Client: A histidine in one of the target's loops sits among several of my nanobody's residues. The target is a MoaD family protein from a Candidatus Bathyarchaeota archaeon, possibly just one domain of it.

Target sequence: MSVRVRVLLHANFRETVGKREIIEEINSNSTLRDILDKLAQKYGRDFKQIVDPGTGAISLEFLVSINGRIMRDANVKLNNDDVLILSIPVGGG

Starting nanobody: QVQLQESGGGLVQPGGSLRLSCAASGSFVSYYLMGWYRQPPGKQREWVATILTDGPTYYADSVKGRFAISRDNAKNTVYLQMNDLKPEDTAVYYCNAQDVYSSSWGQGTQVTVSS

Consultant: That is the target's His10. Elsewhere the nanobody covers the target's Leu8, Leu63, Val83 and Ile85 on the strands, and hydrogen bonds to the backbone around Gly68. Numbering runs sequentially along each chain, without an antibody scheme. Every structure and binding outcome here is a computer prediction, with no laboratory measurement behind it.

Client: What does Gln98→Arg do in the binder's CDR3?

Consultant: It underperforms the starting design in silico by a wide margin. Gln98 hydrogen bonds to the target backbone at Gly68 and Ile70 and rests against Arg69 and Ile70. With arginine, no reliable pose emerges. A long, positive side chain may be unwelcome near the target's Arg69 and Arg72.

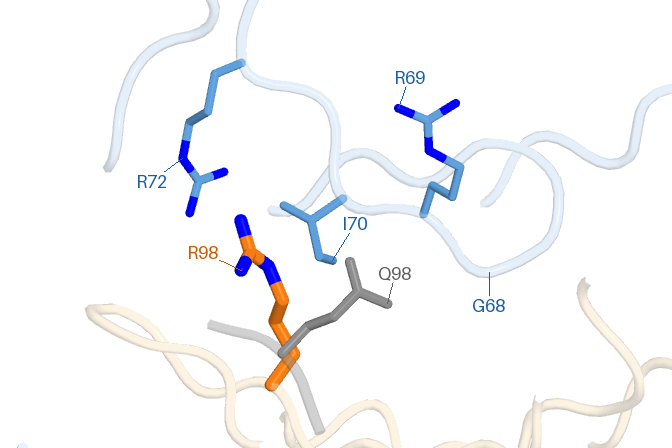
Gln98→Arg near Gly68, Arg69, Ile70 and Arg72, with the old side chain gray, the new one orange and target residues blue. The close-ups each come from a single predicted structure, whose polar contacts are dashed; only those that persist from model to model count as bonds in the text.

Client: And Pro56→Glu, in CDR2?

Consultant: This mutant outperforms the start in silico and becomes the current lead. Proline lies against the target's His10. Glutamate keeps that contact, leans on Arg20 and forms salt bridges with Arg14 and Arg20. Placing negative charge beside these positive side chains probably explains the gain.

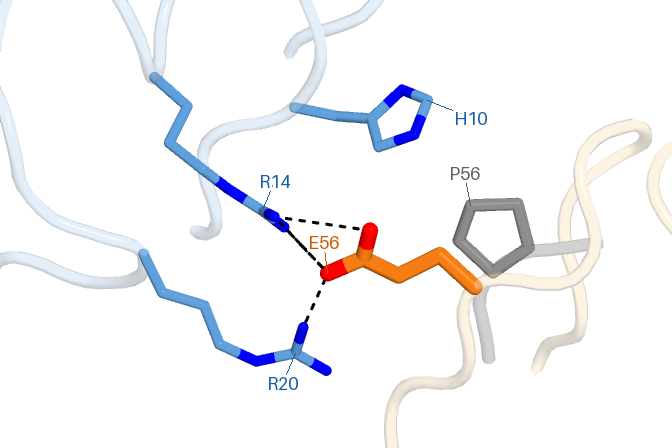
Pro56→Glu with the target's His10, Arg14 and Arg20.

Client: With Glu56 in place, what about Asp54→Tyr in the same loop?

Consultant: It underperforms in silico, so Asp54 stays. Aspartate hydrogen bonds to the target's His10, whereas tyrosine lies against Val90 instead. The salt bridge from binder Asp61 to target Arg6 also disappears. The nonpolar contact seems a poor trade for those polar ones.

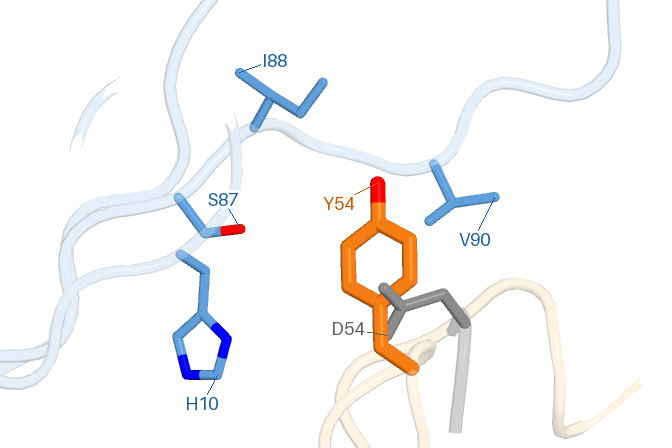
Asp54→Tyr with the target's His10, Ser87 and Val90.

Client: How does Tyr31→His fare in CDR1?

Consultant: About level with the current lead, which keeps Tyr31. Tyrosine only grazes the target's terminal Gly92 and Gly93, and histidine has no consistent partner, so there is apparently little to lose.

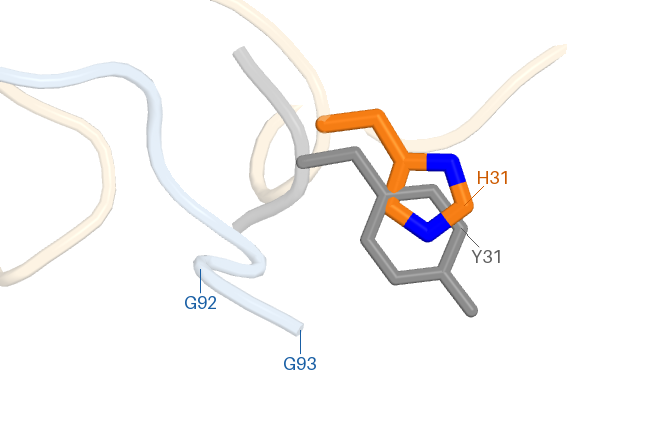
Tyr31→His with the target's Gly92 and Gly93.

Client: What about Asp99→Tyr in CDR3?

Consultant: In silico it outperforms the current lead, and Tyr99 is carried forward with Glu56. Aspartate just brushes the target's Ile70, and tyrosine only lightly touches Leu63, Ile70 and Pro89. The pose moves, however: binder Trp47 leaves Asn67 and Gly68 for Arg6 and Leu8, Tyr37 settles against Asn67, and Leu33 loses Ile70. The benefit may come from that reseating, or from removing a charge beside nonpolar residues. The ring's own contacts hardly explain it.

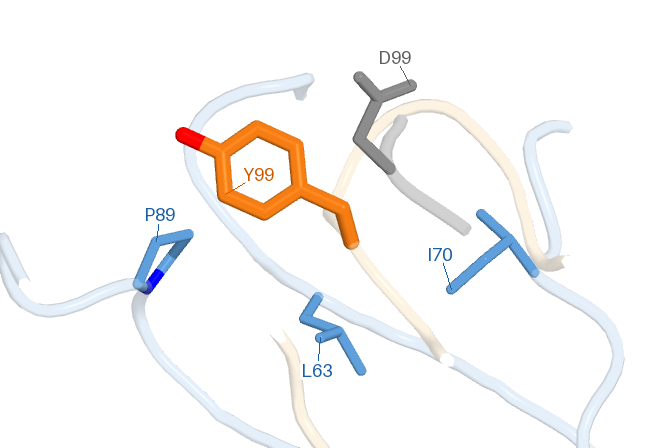
Asp99→Tyr with the target's Leu63, Ile70 and Pro89.

Client: Does Glu56→Asp change anything?

Consultant: The prediction is essentially unchanged, and Glu56 remains. The shorter acid no longer rests on the target's Arg20 but still forms salt bridges with it and Arg14. Charge appears to matter more than length.

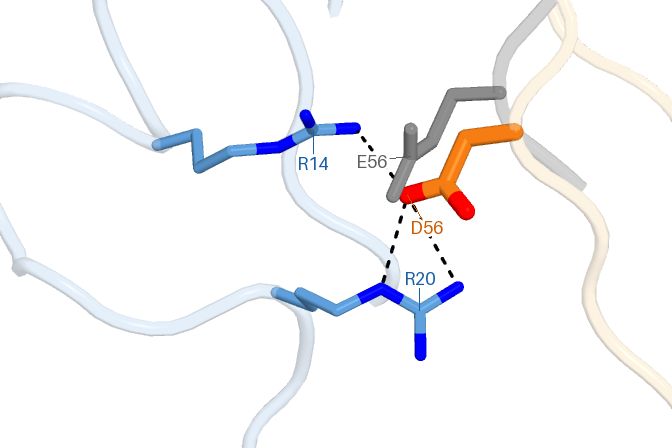
Glu56→Asp with the target's Arg14 and Arg20.

Client: And Tyr99→Phe?

Consultant: It ties with the current lead, which retains tyrosine. Phenylalanine sits against the target's Pro89, where tyrosine makes only glancing contact. The hydroxyl looks dispensable, and either ring serves.

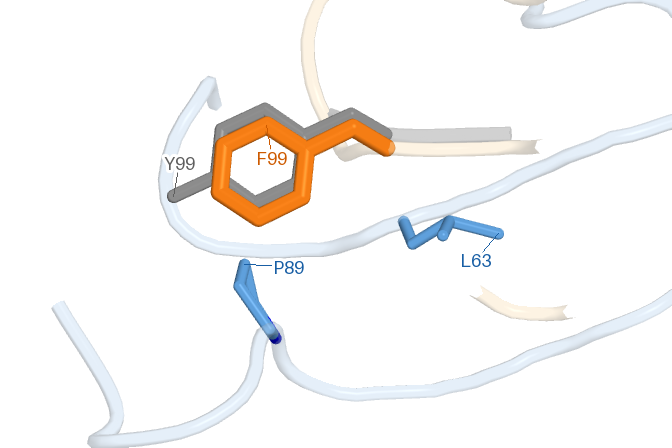
Tyr99→Phe with the target's Leu63 and Pro89.

Client: What happens with Glu56→Pro, restoring the original residue?

Consultant: That mutant underperforms in silico and is set aside. Proline touches the target's Arg14 but cannot form salt bridges with it or Arg20. Since glutamate and aspartate both do better, the negative charge is the likely reason.

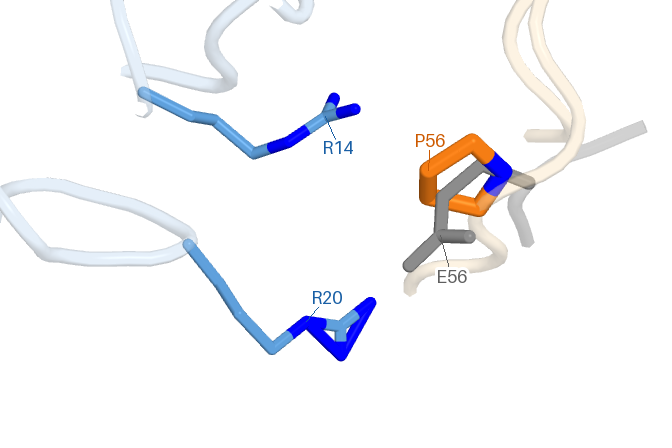
Glu56→Pro with the target's Arg14 and Arg20.

Client: How about Ser103→Thr, toward the end of CDR3?

Consultant: It underperforms heavily in silico, so serine stays. Ser103 hydrogen bonds to the backbone of the target's Gly68, while threonine holds no lasting contact. Binder Tyr101 gains contact with Arg72, and Glu56 stops resting on Arg20. Threonine's extra methyl may crowd this spot or alter the loop's shape, though the contacts don't settle which.

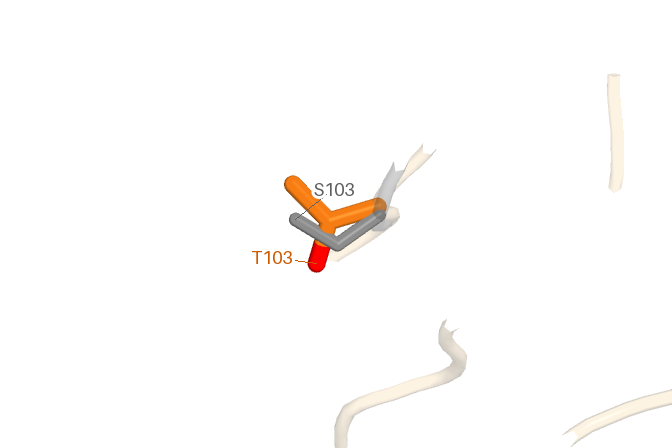
Ser103→Thr, with the old binder laid onto the new pose and no target residue close enough to draw.

Client: And Tyr101→Gln in that loop?

Consultant: No real difference emerges, and Tyr101 is kept. Both side chains lie against the target's Leu60, a contact that apparently needs no aromatic ring.

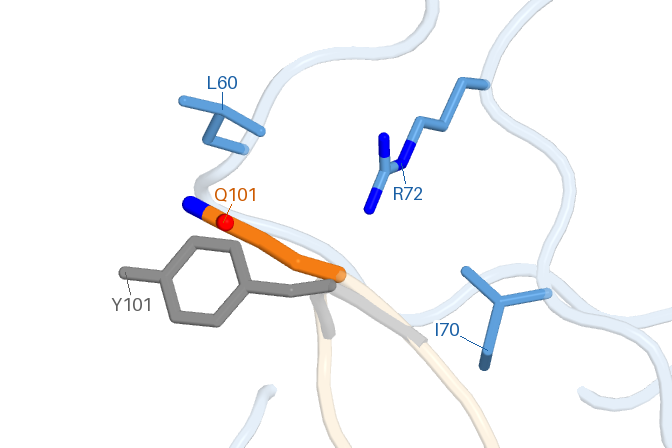
Tyr101→Gln with the target's Leu60, Ile70 and Arg72.

Client: What does Tyr58→Gln do in CDR2?

Consultant: It matches the current lead without displacing it. Tyr58 rests on the target's Leu8 and Arg20 and hydrogen bonds to the backbone of Leu9 and Arg20. Glutamine keeps the Leu8 contact and the Arg20 backbone bond, and bonds to His10 in place of Leu9. Its amide seems able to stand in for the hydroxyl.

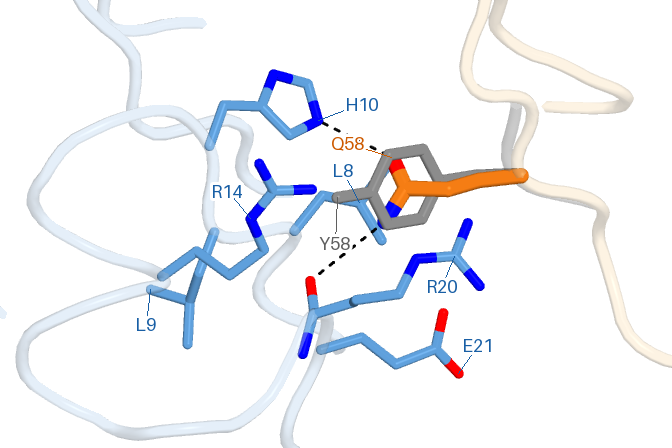
Tyr58→Gln with the target's Leu8, Leu9, His10 and Arg20.

Client: And Tyr58→Phe?

Consultant: Here the mutant underperforms badly in silico, and Tyr58 stays. Phenylalanine contacts the target's Leu8 and Ile85, but the backbone hydrogen bonds vanish. The pose changes too, with binder Trp47 sliding from Arg6 and Leu8 back to Asn67 and Gly68. Taken with the glutamine result, this suggests that a hydrogen-bonding tip matters more here than the ring.

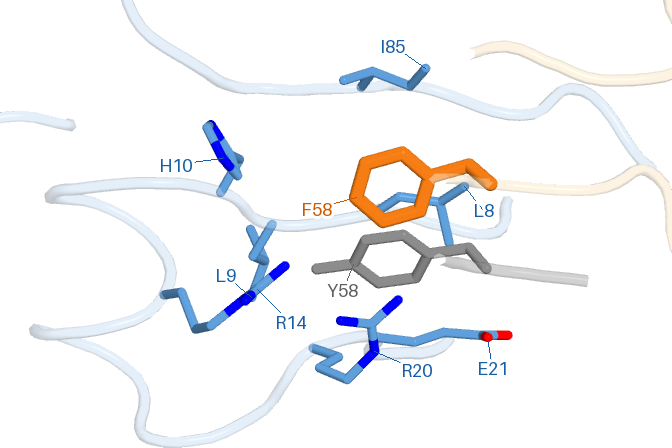
Tyr58→Phe with the target's Leu8, Leu9, Arg20 and Ile85.

Client: What about Leu52→Phe, also in CDR2?

Consultant: It outperforms the current lead in silico by a large margin, and Phe52 joins Glu56 and Tyr99. Leucine rests only on the target's His10, while phenylalanine also reaches Ile85 and Ser87. The broader ring probably fills space between that loop and the neighbouring strand. The gain comes despite some losses, including binder Tyr58's bond to the Arg20 backbone and Trp47's contact with Arg6.

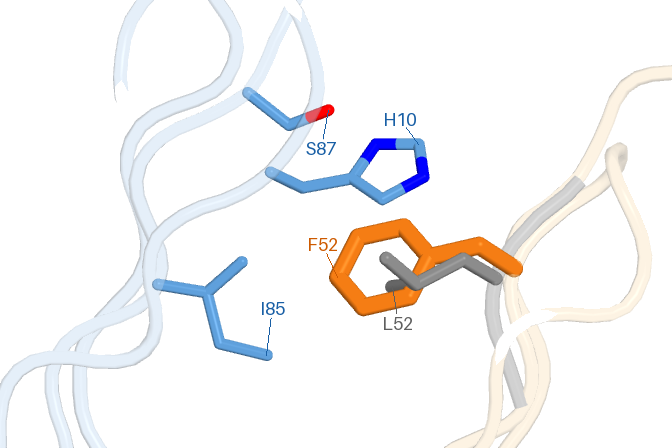
Leu52→Phe with the target's His10, Ile85 and Ser87.

Client: Then Phe52→Trp?

Consultant: Tryptophan underperforms phenylalanine in silico and is not adopted. It touches the same target residues, His10, Ile85 and Ser87, and binder Trp47 regains Arg6, so the contacts don't explain the drop. The larger ring system may simply fit less comfortably.

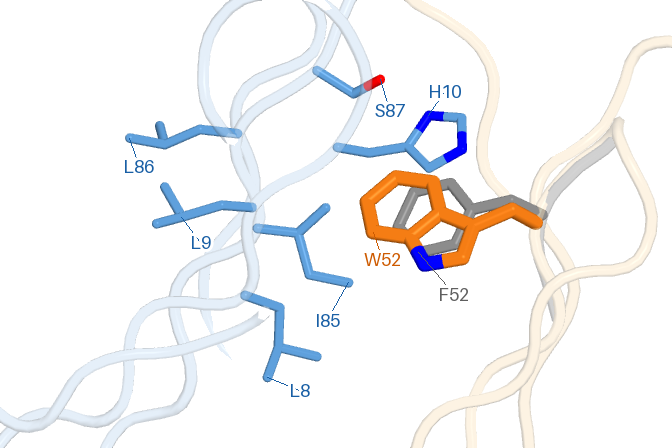
Phe52→Trp with the target's Leu8, His10, Ile85 and Ser87.

Client: How does Glu56→Asp behave now that Phe52 is present?

Consultant: Again it comes out about even, and glutamate is retained. Aspartate gives up contact with the target's His10 but preserves the salt bridges to Arg14 and Arg20, which again points to charge.

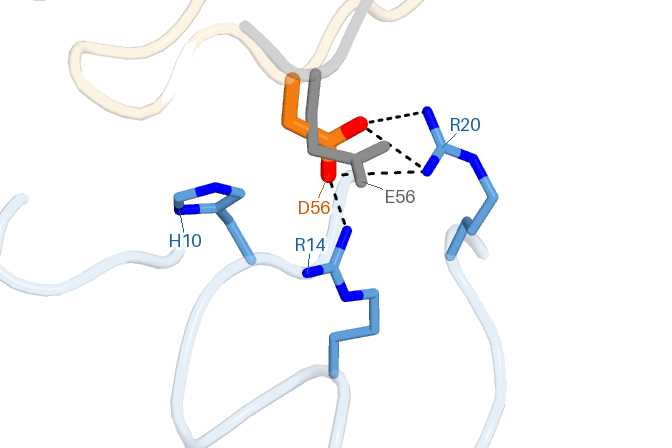
Glu56→Asp with the target's His10, Arg14 and Arg20.

Client: What about Gln98→Leu in CDR3?

Consultant: The result is on a par with the current lead, so Gln98 stays. In this pose glutamine hydrogen bonds to the target's Ser65 and lies against Gly68 and Ile70. Leucine keeps the packing without the bond, suggesting that a neutral side chain that fits is enough. Binder Tyr99 gains a bond to the Gly92 backbone, and Ser103 loses its bond to Gly68. That loss alone therefore may not explain the threonine result at 103.

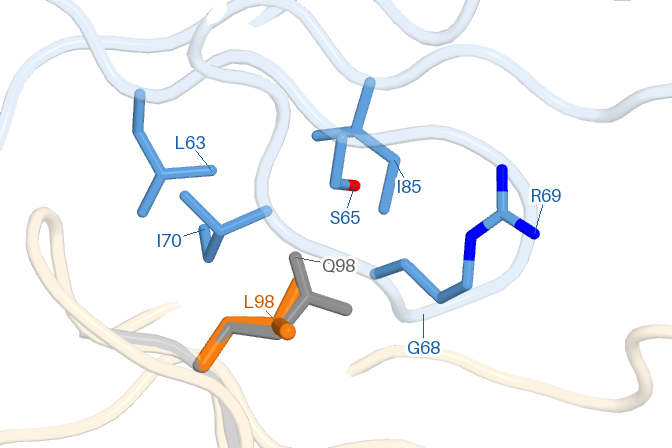
Gln98→Leu with the target's Ser65, Gly68 and Ile70.

Client: And Val100→Thr, nearby?

Consultant: The prediction hardly moves, and valine remains. Val100 sits against the target's Pro89, and the similarly shaped threonine touches both Pro89 and Leu60. The added hydroxyl seems to be tolerated without helping.

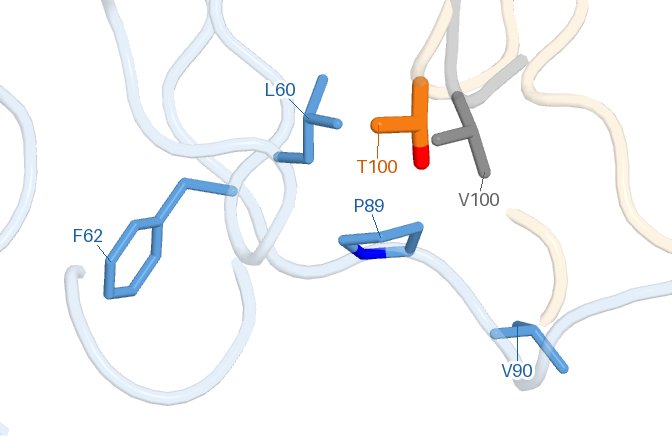
Val100→Thr with the target's Leu60 and Pro89.

Client: How does Ser102→Arg fare in the same loop?

Consultant: It is neutral in silico, and Ser102 is kept. Either residue merely skims the target's Ile70. Unlike position 98, this one presumably leaves room for a long, charged side chain.

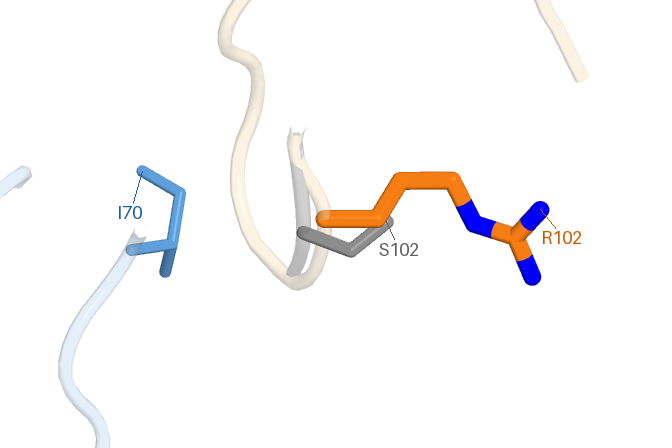
Ser102→Arg with the target's Ile70.

Client: What about Asn96→Trp, at the base of CDR3?

Consultant: In silico it underperforms sharply, so Asn96 stays. Like asparagine, tryptophan hydrogen bonds to the backbone of the target's Gly68, and it adds packing on Gly68 and Ile85. But binder Gln98 loses its Gly68 contact, and Ser103 trades its bond there for contact with Ile70. The bulky ring probably pushes its neighbours out of place.

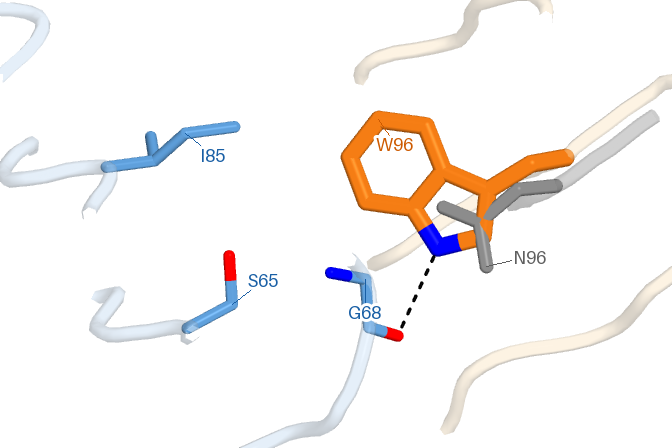
Asn96→Trp with the target's Ser65, Gly68 and Ile85.

Client: Which design comes out best overall?

Consultant: The one carrying Leu52→Phe + Pro56→Glu + Asp99→Tyr. It far outperforms the start in silico, and its interface is predicted with confidence.

Final nanobody: QVQLQESGGGLVQPGGSLRLSCAASGSFVSYYLMGWYRQPPGKQREWVATIFTDGETYYADSVKGRFAISRDNAKNTVYLQMNDLKPEDTAVYYCNAQYVYSSSWGQGTQVTVSS

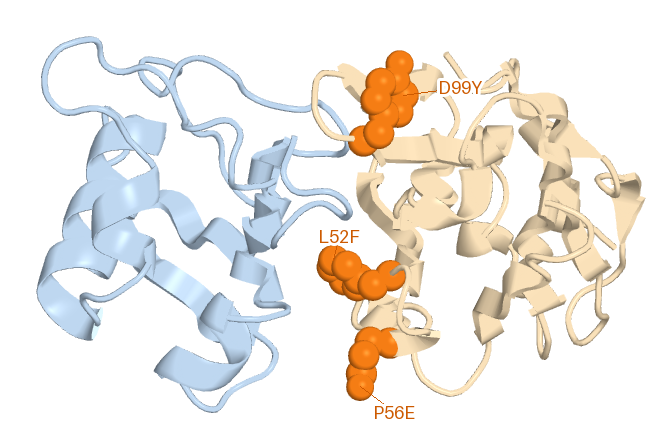
The final complex, with the target pale blue, the binder pale orange and side chains that differ from the start as orange spheres.

Client: So what does this target want from a binder?

Consultant: In CDR2, the predictions favor phenylalanine at 52, over leucine or tryptophan, to span the target's His10, Ile85 and Ser87. They favor Asp54 bonded to His10, either acid at 56 facing Arg14 and Arg20, and a hydrogen-bonding side chain such as tyrosine or glutamine at 58, beside Leu8.

In CDR3, they favor compact, polar Asn96 and Ser103 at the target's Gly68 backbone, neutral glutamine or leucine at 98 against Ile70, and an aromatic ring at 99. Binder positions 31, 100, 101 and 102 tolerate the replacements tried. Leu33, Tyr37 and Trp47 supply further modelled packing, and Asp61 and Lys64 pair with the target's Arg6 and Glu21, though none of these is varied.

The predictions argue against added bulk at 96 or 103, arginine at 98, tyrosine at 54, proline at 56 and removing the polar tip at 58.